Nanobody substitutions at an interface with human SLAM family member 6

The target is the Ig-like V-type domain of human SLAM family member 6: GESVTLPLEFPAGEKVNFITWLFNETSLAFIVPHETKSPEIHVTNPKQGKRLNFTQSYSLQLSNLKMEDTGSYRAQISTKTSAKLS

The starting binder is a 121-residue nanobody: EVQLVESGGGLVQPGGSLTLSCAASGFTFSSYTMAWYRQAPGKKRELVAGIRSDGVTHYMDSVKGRFTISRDNAKNSVYLQMNSLRAEDTAVYYCARLGSGYYASDYTSHWGQGTLVTVSS

Folding the sequences together gives this model.
């Protein structure tokens, strides 16, 4: 089956408080990473969520690609000092 | 069972304020990140703000500086203070609890029934 991995780059030396993945500028997934336990993740659309997976670096993996998945994808990374778009 | 009950919505003029509340039950509230989402008529649901169990907050750019998320672990409640409201803030607002884990089965959406906020002249 068709799949894609969208990479995520972390700011060097900064603790990440939140990661938000956006699809066409609307929320797709909201992630709270944790160092010693499982991350907390919420996917806005549960139907698309069945095809979503995240790596340990929180890169987005989308399997079984469909035409409706066409669009722009962005990640916003929030640290204690700033948010970063990728 | 997990239950989330939103309240506090209503009709307000542009520039006005409202406070939304979400009462939570059926889980250890103090251990979970909570979030507010909203869905405007004819649009997809979108993230508004989140608050971690340790109190660290996150806001989407569209609401940053105008909305404040907070929590009261003794009352099992999360709040959204909305100031400087605009017509584009009109939506049904939903309280949500984040899932725990890497897998799709762990992302189960736990939503309330929503509370309507209408911002109009």

The site is mostly β-strand. The binder's CDR2 covers target Phe18 and Phe30, its framework meets target His42 and Thr44, and CDR3 pairs with the backbone of target Pro39 and Ile41 before reaching toward target Phe54. Numbering is sequential along each chain and follows no antibody scheme.

All structures and all gains or losses in binding are computed, and none has been checked by experiment. Each step is compared with the parent, the best design so far.

1. S31D/A35T/G99E leaves computed binding about level and is not kept. In CDR3, Glu99 makes the same backbone hydrogen bond to target Ile41 as glycine, so there appears to be room for a side chain. Binder Thr35 still rests on target Phe30, and binder residue 31 stays peripheral.

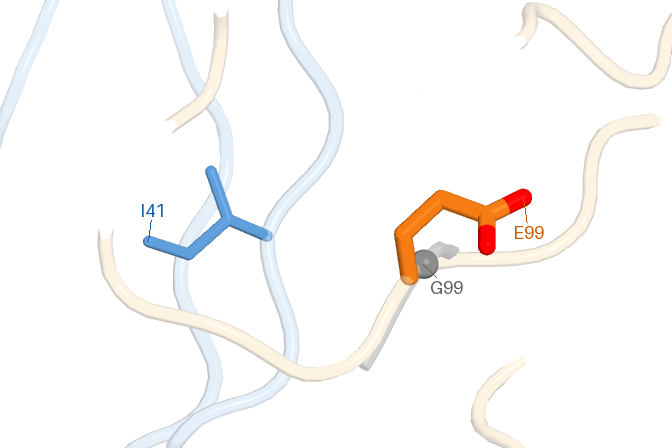
G99E beside target Ile41, with the old side chain gray, the new one orange and the target blue. Each close-up shows one of several predicted models, with close polar atoms joined by dashes; the description keeps to bonds found in a majority of the models.

2. Y32R/V56I/H58V/G99S scores alongside the parent, which stays. In CDR1, Arg32 gains a salt bridge to target Glu40, while in CDR2, Val58 still covers target Phe18 and Phe30 but loses histidine's hydrogen bond to target Thr20. These effects may cancel. Binder Ile56 and Ser99 repeat the old contacts.

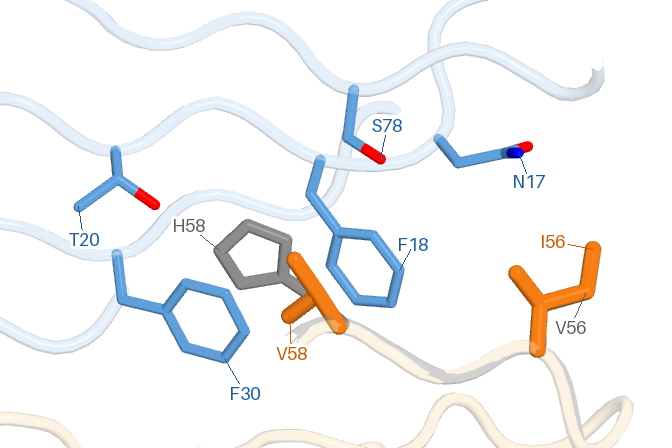
H58V and V56I near target Asn17, Phe18, Thr20 and Phe30.

3. Y32T/V56N/Y102G gives no clear predicted change and is set aside. Removing the binder's Tyr102 ring gives up packing on target Pro39 and Gln56, but neighboring binder Tyr103 moves onto that proline and may compensate. Binder Asn56 holds target Phe18 but leaves target Asn17.

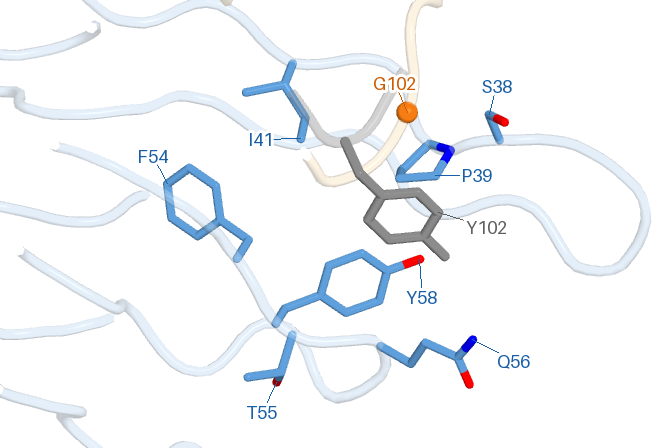
Y102G with target Pro39, Phe54 and Gln56.

4. With A104I/Y107V/H110L, computed binding hardly moves, and the parent stands. Binder Val107 loses the tyrosine's contacts with target Ile41, Val43 and Phe54, and binder Ile104 takes them over. This hydrophobic patch may accept cover from either CDR3 position.

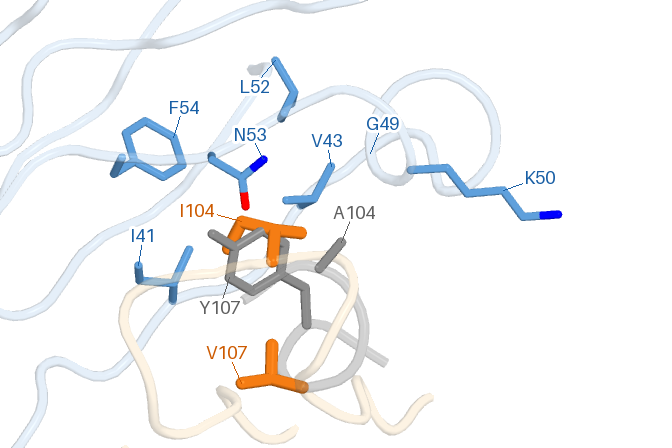
A104I and Y107V around target Ile41, Val43 and Phe54.

5. A96N/S100Y/S109L brings a predicted gain and becomes the parent. All three original CDR3 residues only grazed the target. Now binder Asn96 hydrogen-bonds to target His42, and binder Tyr100 lies along target Lys37, Ser38 and Glu40, bonding to the lysine. Binder Leu109 stays marginal. Longer reach plausibly helps, though no substitution can be singled out.

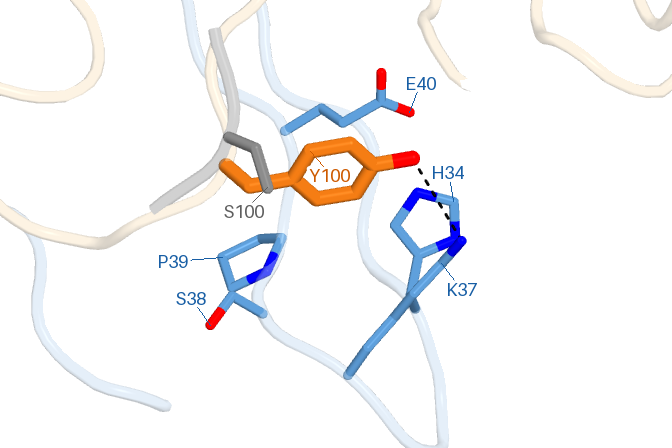
S100Y beside target Lys37, Ser38 and Glu40.

6. T57A/G99K/Y100R scores about even with the parent and is dropped. Binder Arg100 still lies against target Lys37 and Glu40, trading the hydrogen bond to the lysine for one to the backbone of target Ser38. Binder Lys99 preserves the backbone pairing, and binder residue 57 remains at the fringe.

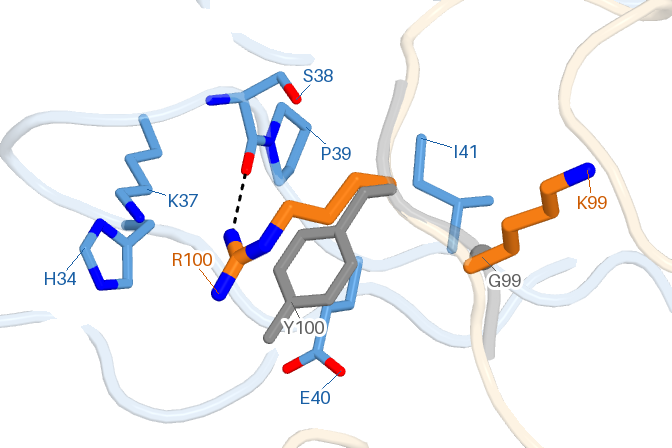
Y100R and G99K along target Lys37 to Ile41.

7. G99S/Y103R/L109Y sends computed binding up and is carried forward. Binder Ser99 adds a hydrogen bond to the backbone of target Ile41. Where their predecessors made only glancing contact, binder Arg103 settles on target Asn53 and binder Tyr109 on target His42 and Pro46. The binder's unchanged Tyr102 also picks up target Phe54 and Tyr58, suggesting a better-seated loop, although some framework contacts lapse.

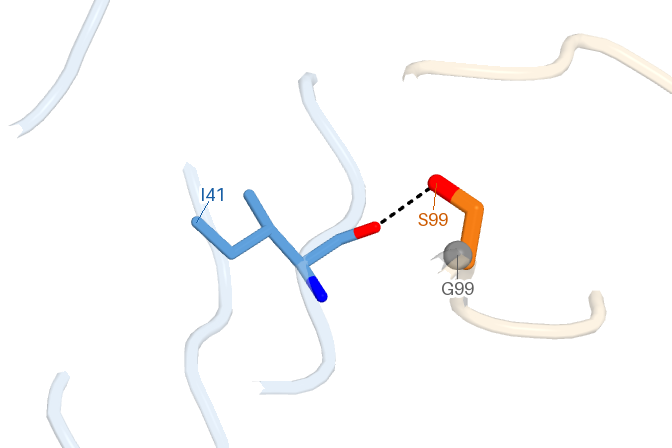
G99S next to target Ile41.

8. Y32R/V56I/H58Y/T108E scores slightly above the parent and replaces it. Binder Arg32 again pairs with target Glu40. Binder Tyr58 keeps a ring against target Phe18 and Phe30 while hydrogen-bonding to target Thr20 and Gln76, which seems a good match for an aromatic patch with a polar rim. Contacts at binder positions 56 and 108 are unchanged, and the small gain belongs to the set.

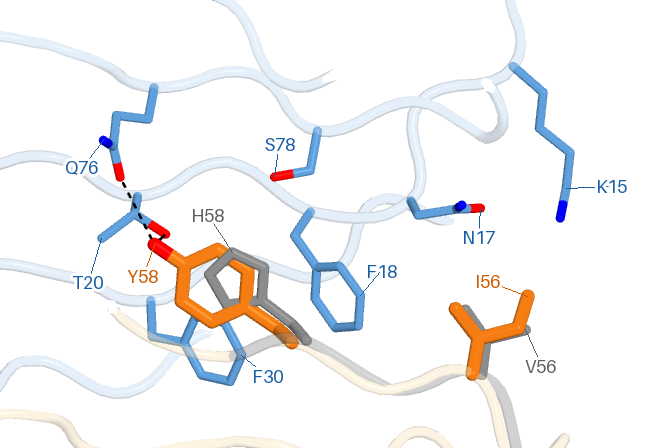
H58Y and V56I with target Phe18, Thr20, Phe30 and Gln76.

9. Y58H/N96A/Y100S/Y109E is a predicted loss, so the parent stays. Binder His58 lacks the bond to target Gln76, while binder Ala96 and Ser100 largely withdraw from target His42 and the target's Lys37 loop. Binder Tyr109 covers target Val43 and Pro46 in this parent, and glutamate retains only the proline.

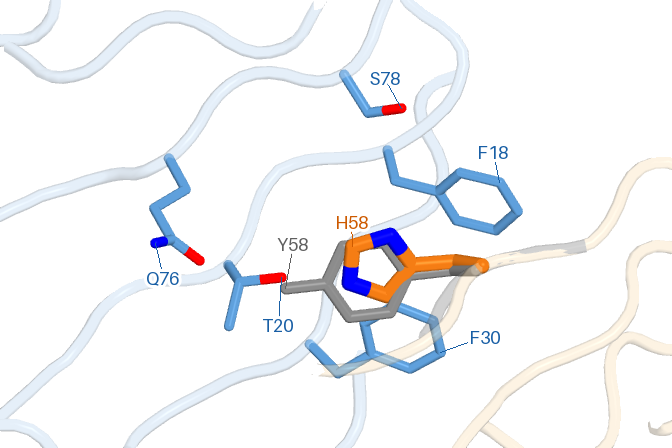
Y58H near target Phe18, Thr20, Phe30 and Gln76.

10. Y58H/N96A/Y100S leaves computed binding essentially unchanged and is not adopted. These positions shed much the same contacts as in step 9, so those contacts look dispensable here. The two variants differ only by Y109E, which ties the earlier loss to it in this background. A carboxylate is probably a poor replacement for a ring over target Val43 and Pro46.

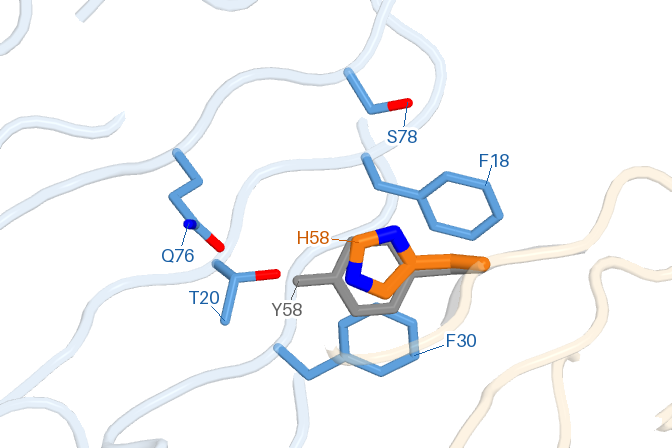
Y58H with target Thr20, Gln76 and Ser78.

11. With I56E/L98Y/Y102K, computed binding goes down sharply, and the set is discarded. Binder Glu56 leaves target Phe18. Binder Lys102 bonds to target Gln56 but loses the ring's contacts with target Phe54, Thr55 and Tyr58, along with a backbone bond. Binder Tyr98 keeps leucine's central contacts, yet its bulk may explain why several framework contacts disappear. Any of the three could contribute.

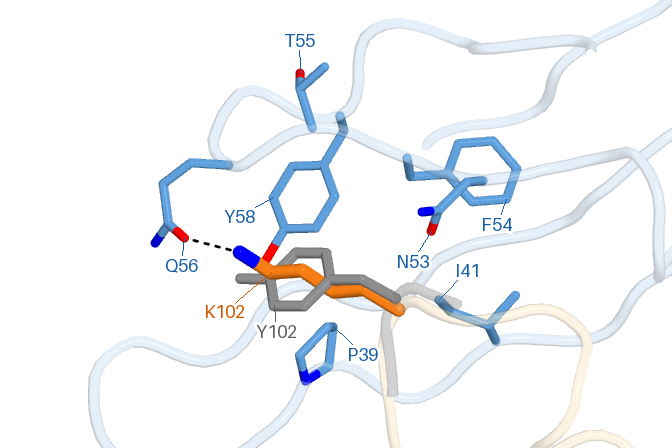
Y102K among target Pro39, Phe54, Gln56 and Tyr58.

12. I56D/N96T/S99H scores below the parent and is not kept. Binder Asp56 stays on target Phe18 and gains a hydrogen bond to target Asn17 and a salt bridge to target Lys80, while the other two positions hold their contacts. Elsewhere, binder Tyr37 loses its bond to target His42 and binder Arg103 leaves target Asn53. The contacts do not clearly explain the loss.

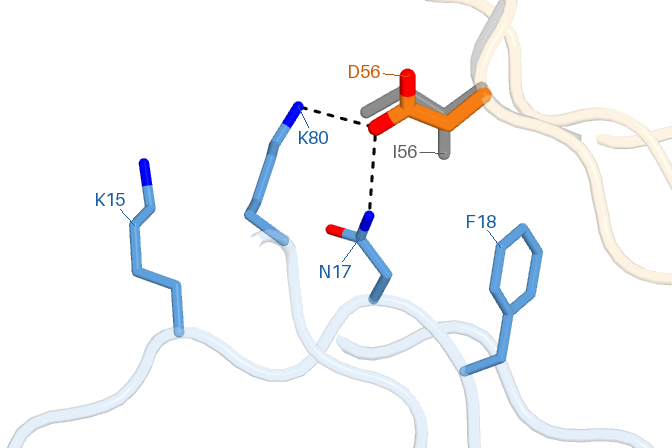
I56D with target Asn17, Phe18 and Lys80.

13. N96A/Y100P/Y102G produces a large predicted loss, leaving the parent in place. Binder Ala96 still meets target His42, but two CDR3 rings vanish, uncovering the target around Lys37 and Phe54. Each ring has been removed without evident cost, in steps 3 and 10. Perhaps losing both is too much, proline distorts the loop, or binder Tyr102 matters more now that it packs more broadly.

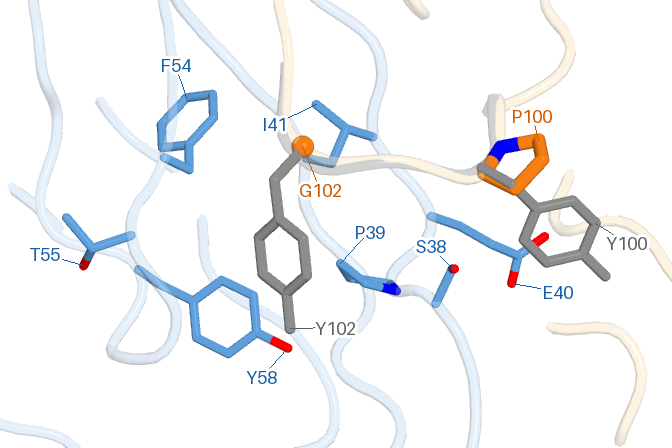
Y102G and Y100P near target Pro39, Glu40 and Phe54.

14. I56Y/Y107H/E108T scores far below the parent and is dropped. Binder Tyr107 spans target Ile41, Val43 and Gly49 and hydrogen-bonds to the backbone of target Leu52, whereas histidine reaches only the isoleucine. Nearby CDR3 contacts loosen too. Binder Tyr56 keeps the old contacts and binder Glu108 had little to lose, so position 107 is the likeliest cause, though it is not isolated.

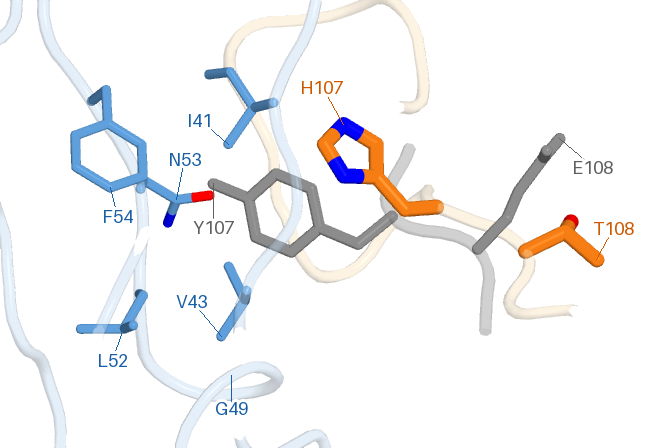
Y107H and E108T with target Ile41, Val43, Gly49 and Leu52.

15. N96A/L98G/Y107L takes computed binding steeply down, and the parent is retained. Binder Leu98 sits among target Phe30, Glu40, Ile41 and His42. Glycine offers only a backbone bond to that histidine, probably leaving a cavity, and binder Ala96 and Tyr37 both retreat from the histidine. Binder Leu107 touches only target Ile41, so two hydrophobic regions lose cover together.

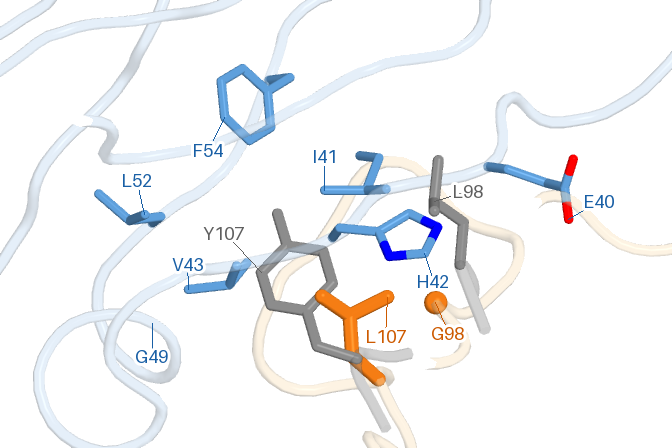
Y107L and L98G around target Ile41, His42 and Val43.

16. R52D/T57I/N96H gives a predicted loss and is set aside. In CDR2, Arg52 hydrogen-bonds to target Asn17 and lies across target Phe18 and Val32, while the short aspartate scarcely reaches the surface. That reach seems to outweigh arginine's closeness to the positive target Lys15. Binder His96 bonds to target His42, and binder Ile57 stays peripheral.

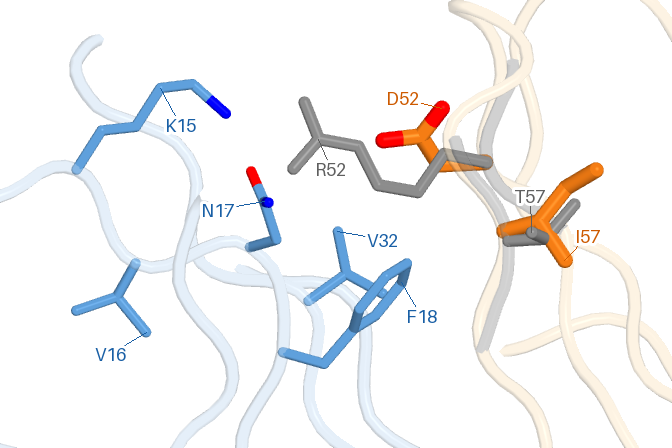
R52D and T57I near target Lys15, Asn17, Phe18 and Val32.

17. Y58H/R103Y/A104P/Y109G scores far below the parent, which stays. Binder Gly109 abandons target Val43 and Pro46. Binder Pro104, lacking an amide hydrogen, loses the backbone bond to target Asn53, although binder Tyr103 still touches that residue. Y58H was tolerated in step 10, so the CDR3 substitutions are the more probable cause.

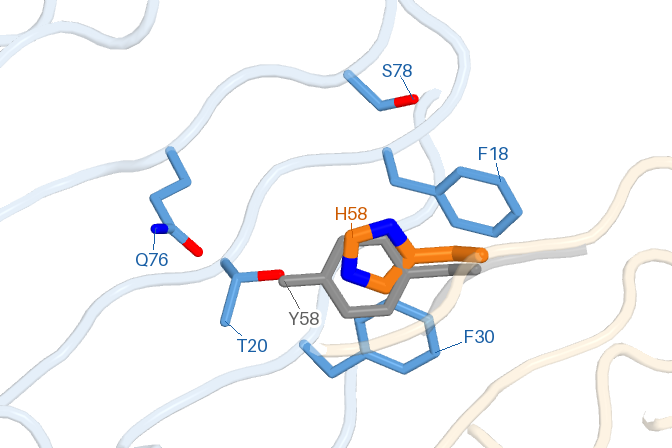
Y58H beside target Phe18, Phe30 and Gln76.

18. Under R32K/N96A/A104G, computed binding goes down, and none is kept. Binder Lys32 retains the charge but not the salt bridge to target Glu40. Binder Gly104 leaves target Lys50 and shifts its backbone bond from target Asn53 to Leu52, to which binder Tyr107 no longer bonds. Either change could matter, while binder Ala96 still contacts target His42.

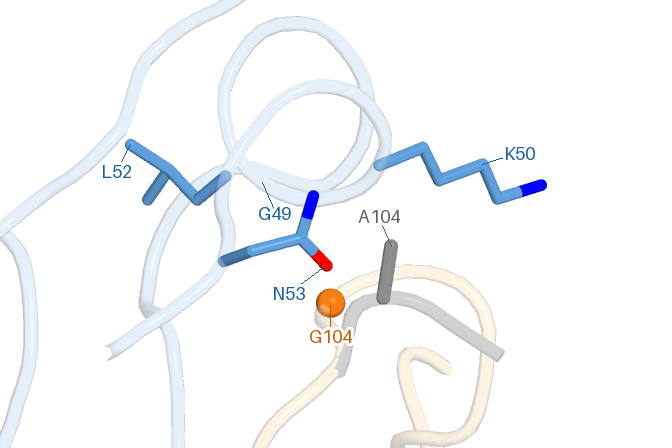
A104G with target Lys50, Leu52 and Asn53.

19. G50I/Y100K/E108D is a large predicted loss and is discarded. Binder Ile50 presses on target Phe30 where glycine left space, while binder Thr33, Ala35 and Tyr37 lose packing on target Val32, Phe30 and Thr44, respectively. The added bulk may wedge the surfaces apart. Binder Lys100 also keeps only target Ser38, and binder Asp108 makes no lasting contact.

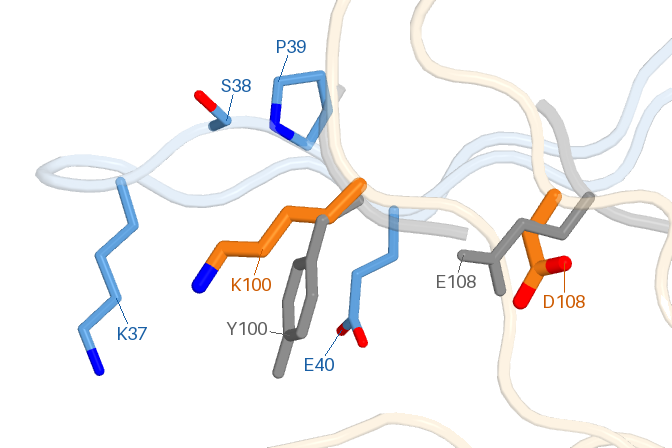
Y100K and E108D with target Lys37 to Glu40.

The best design comes from step 8 and carries Y32R/V56I/H58Y/A96N/G99S/S100Y/Y103R/T108E/S109Y. Its computed binding is far above that of the start, and its interface is predicted with confidence.

Its sequence is: EVQLVESGGGLVQPGGSLTLSCAASGFTFSSRTMAWYRQAPGKKRELVAGIRSDGITYYMDSVKGRFTISRDNAKNSVYLQMNSLRAEDTAVYYCNRLSYGYRASDYEYHWGQGTLVTVSS

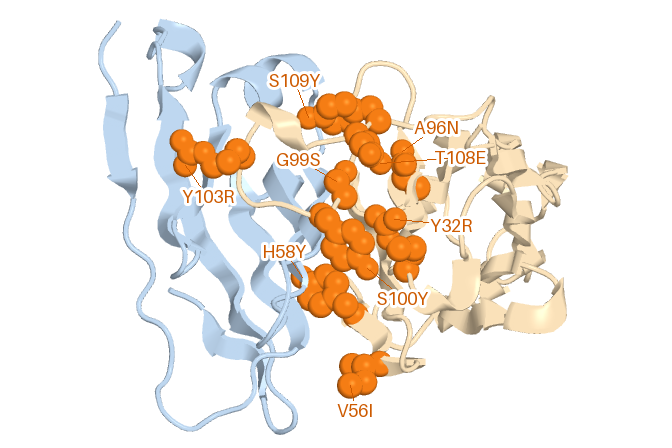
The final complex, with the target pale blue, the binder pale orange and side chains that differ from the start as orange spheres.

Against this target, the predictions favor a CDR3 that pairs with the backbone of target Pro39 and Ile41 and covers the hydrophobic surface alongside. That means leucine at binder position 98, tyrosine at 107 over target Ile41 and Val43, and tyrosine at 109 over target Pro46, supported by binder Tyr102, Arg103 and Ala104. In CDR2 they favor the long Arg52, an aliphatic residue at 56 and a hydrogen-bonding ring at 58 around target Phe18, and in CDR1 an arginine at 32 facing target Glu40. Binder positions 96, 99 and 100 each tolerate quite different side chains.

The predictions disfavor glutamate at binder position 109, the one substitution isolated by a direct comparison. Less certainly, because the changes came in groups, they argue against bulk at binder position 50, a short acid at 52, a large size change at 98, shrinking 107 without replacement cover, and new glycines or prolines in the well-packed CDR3.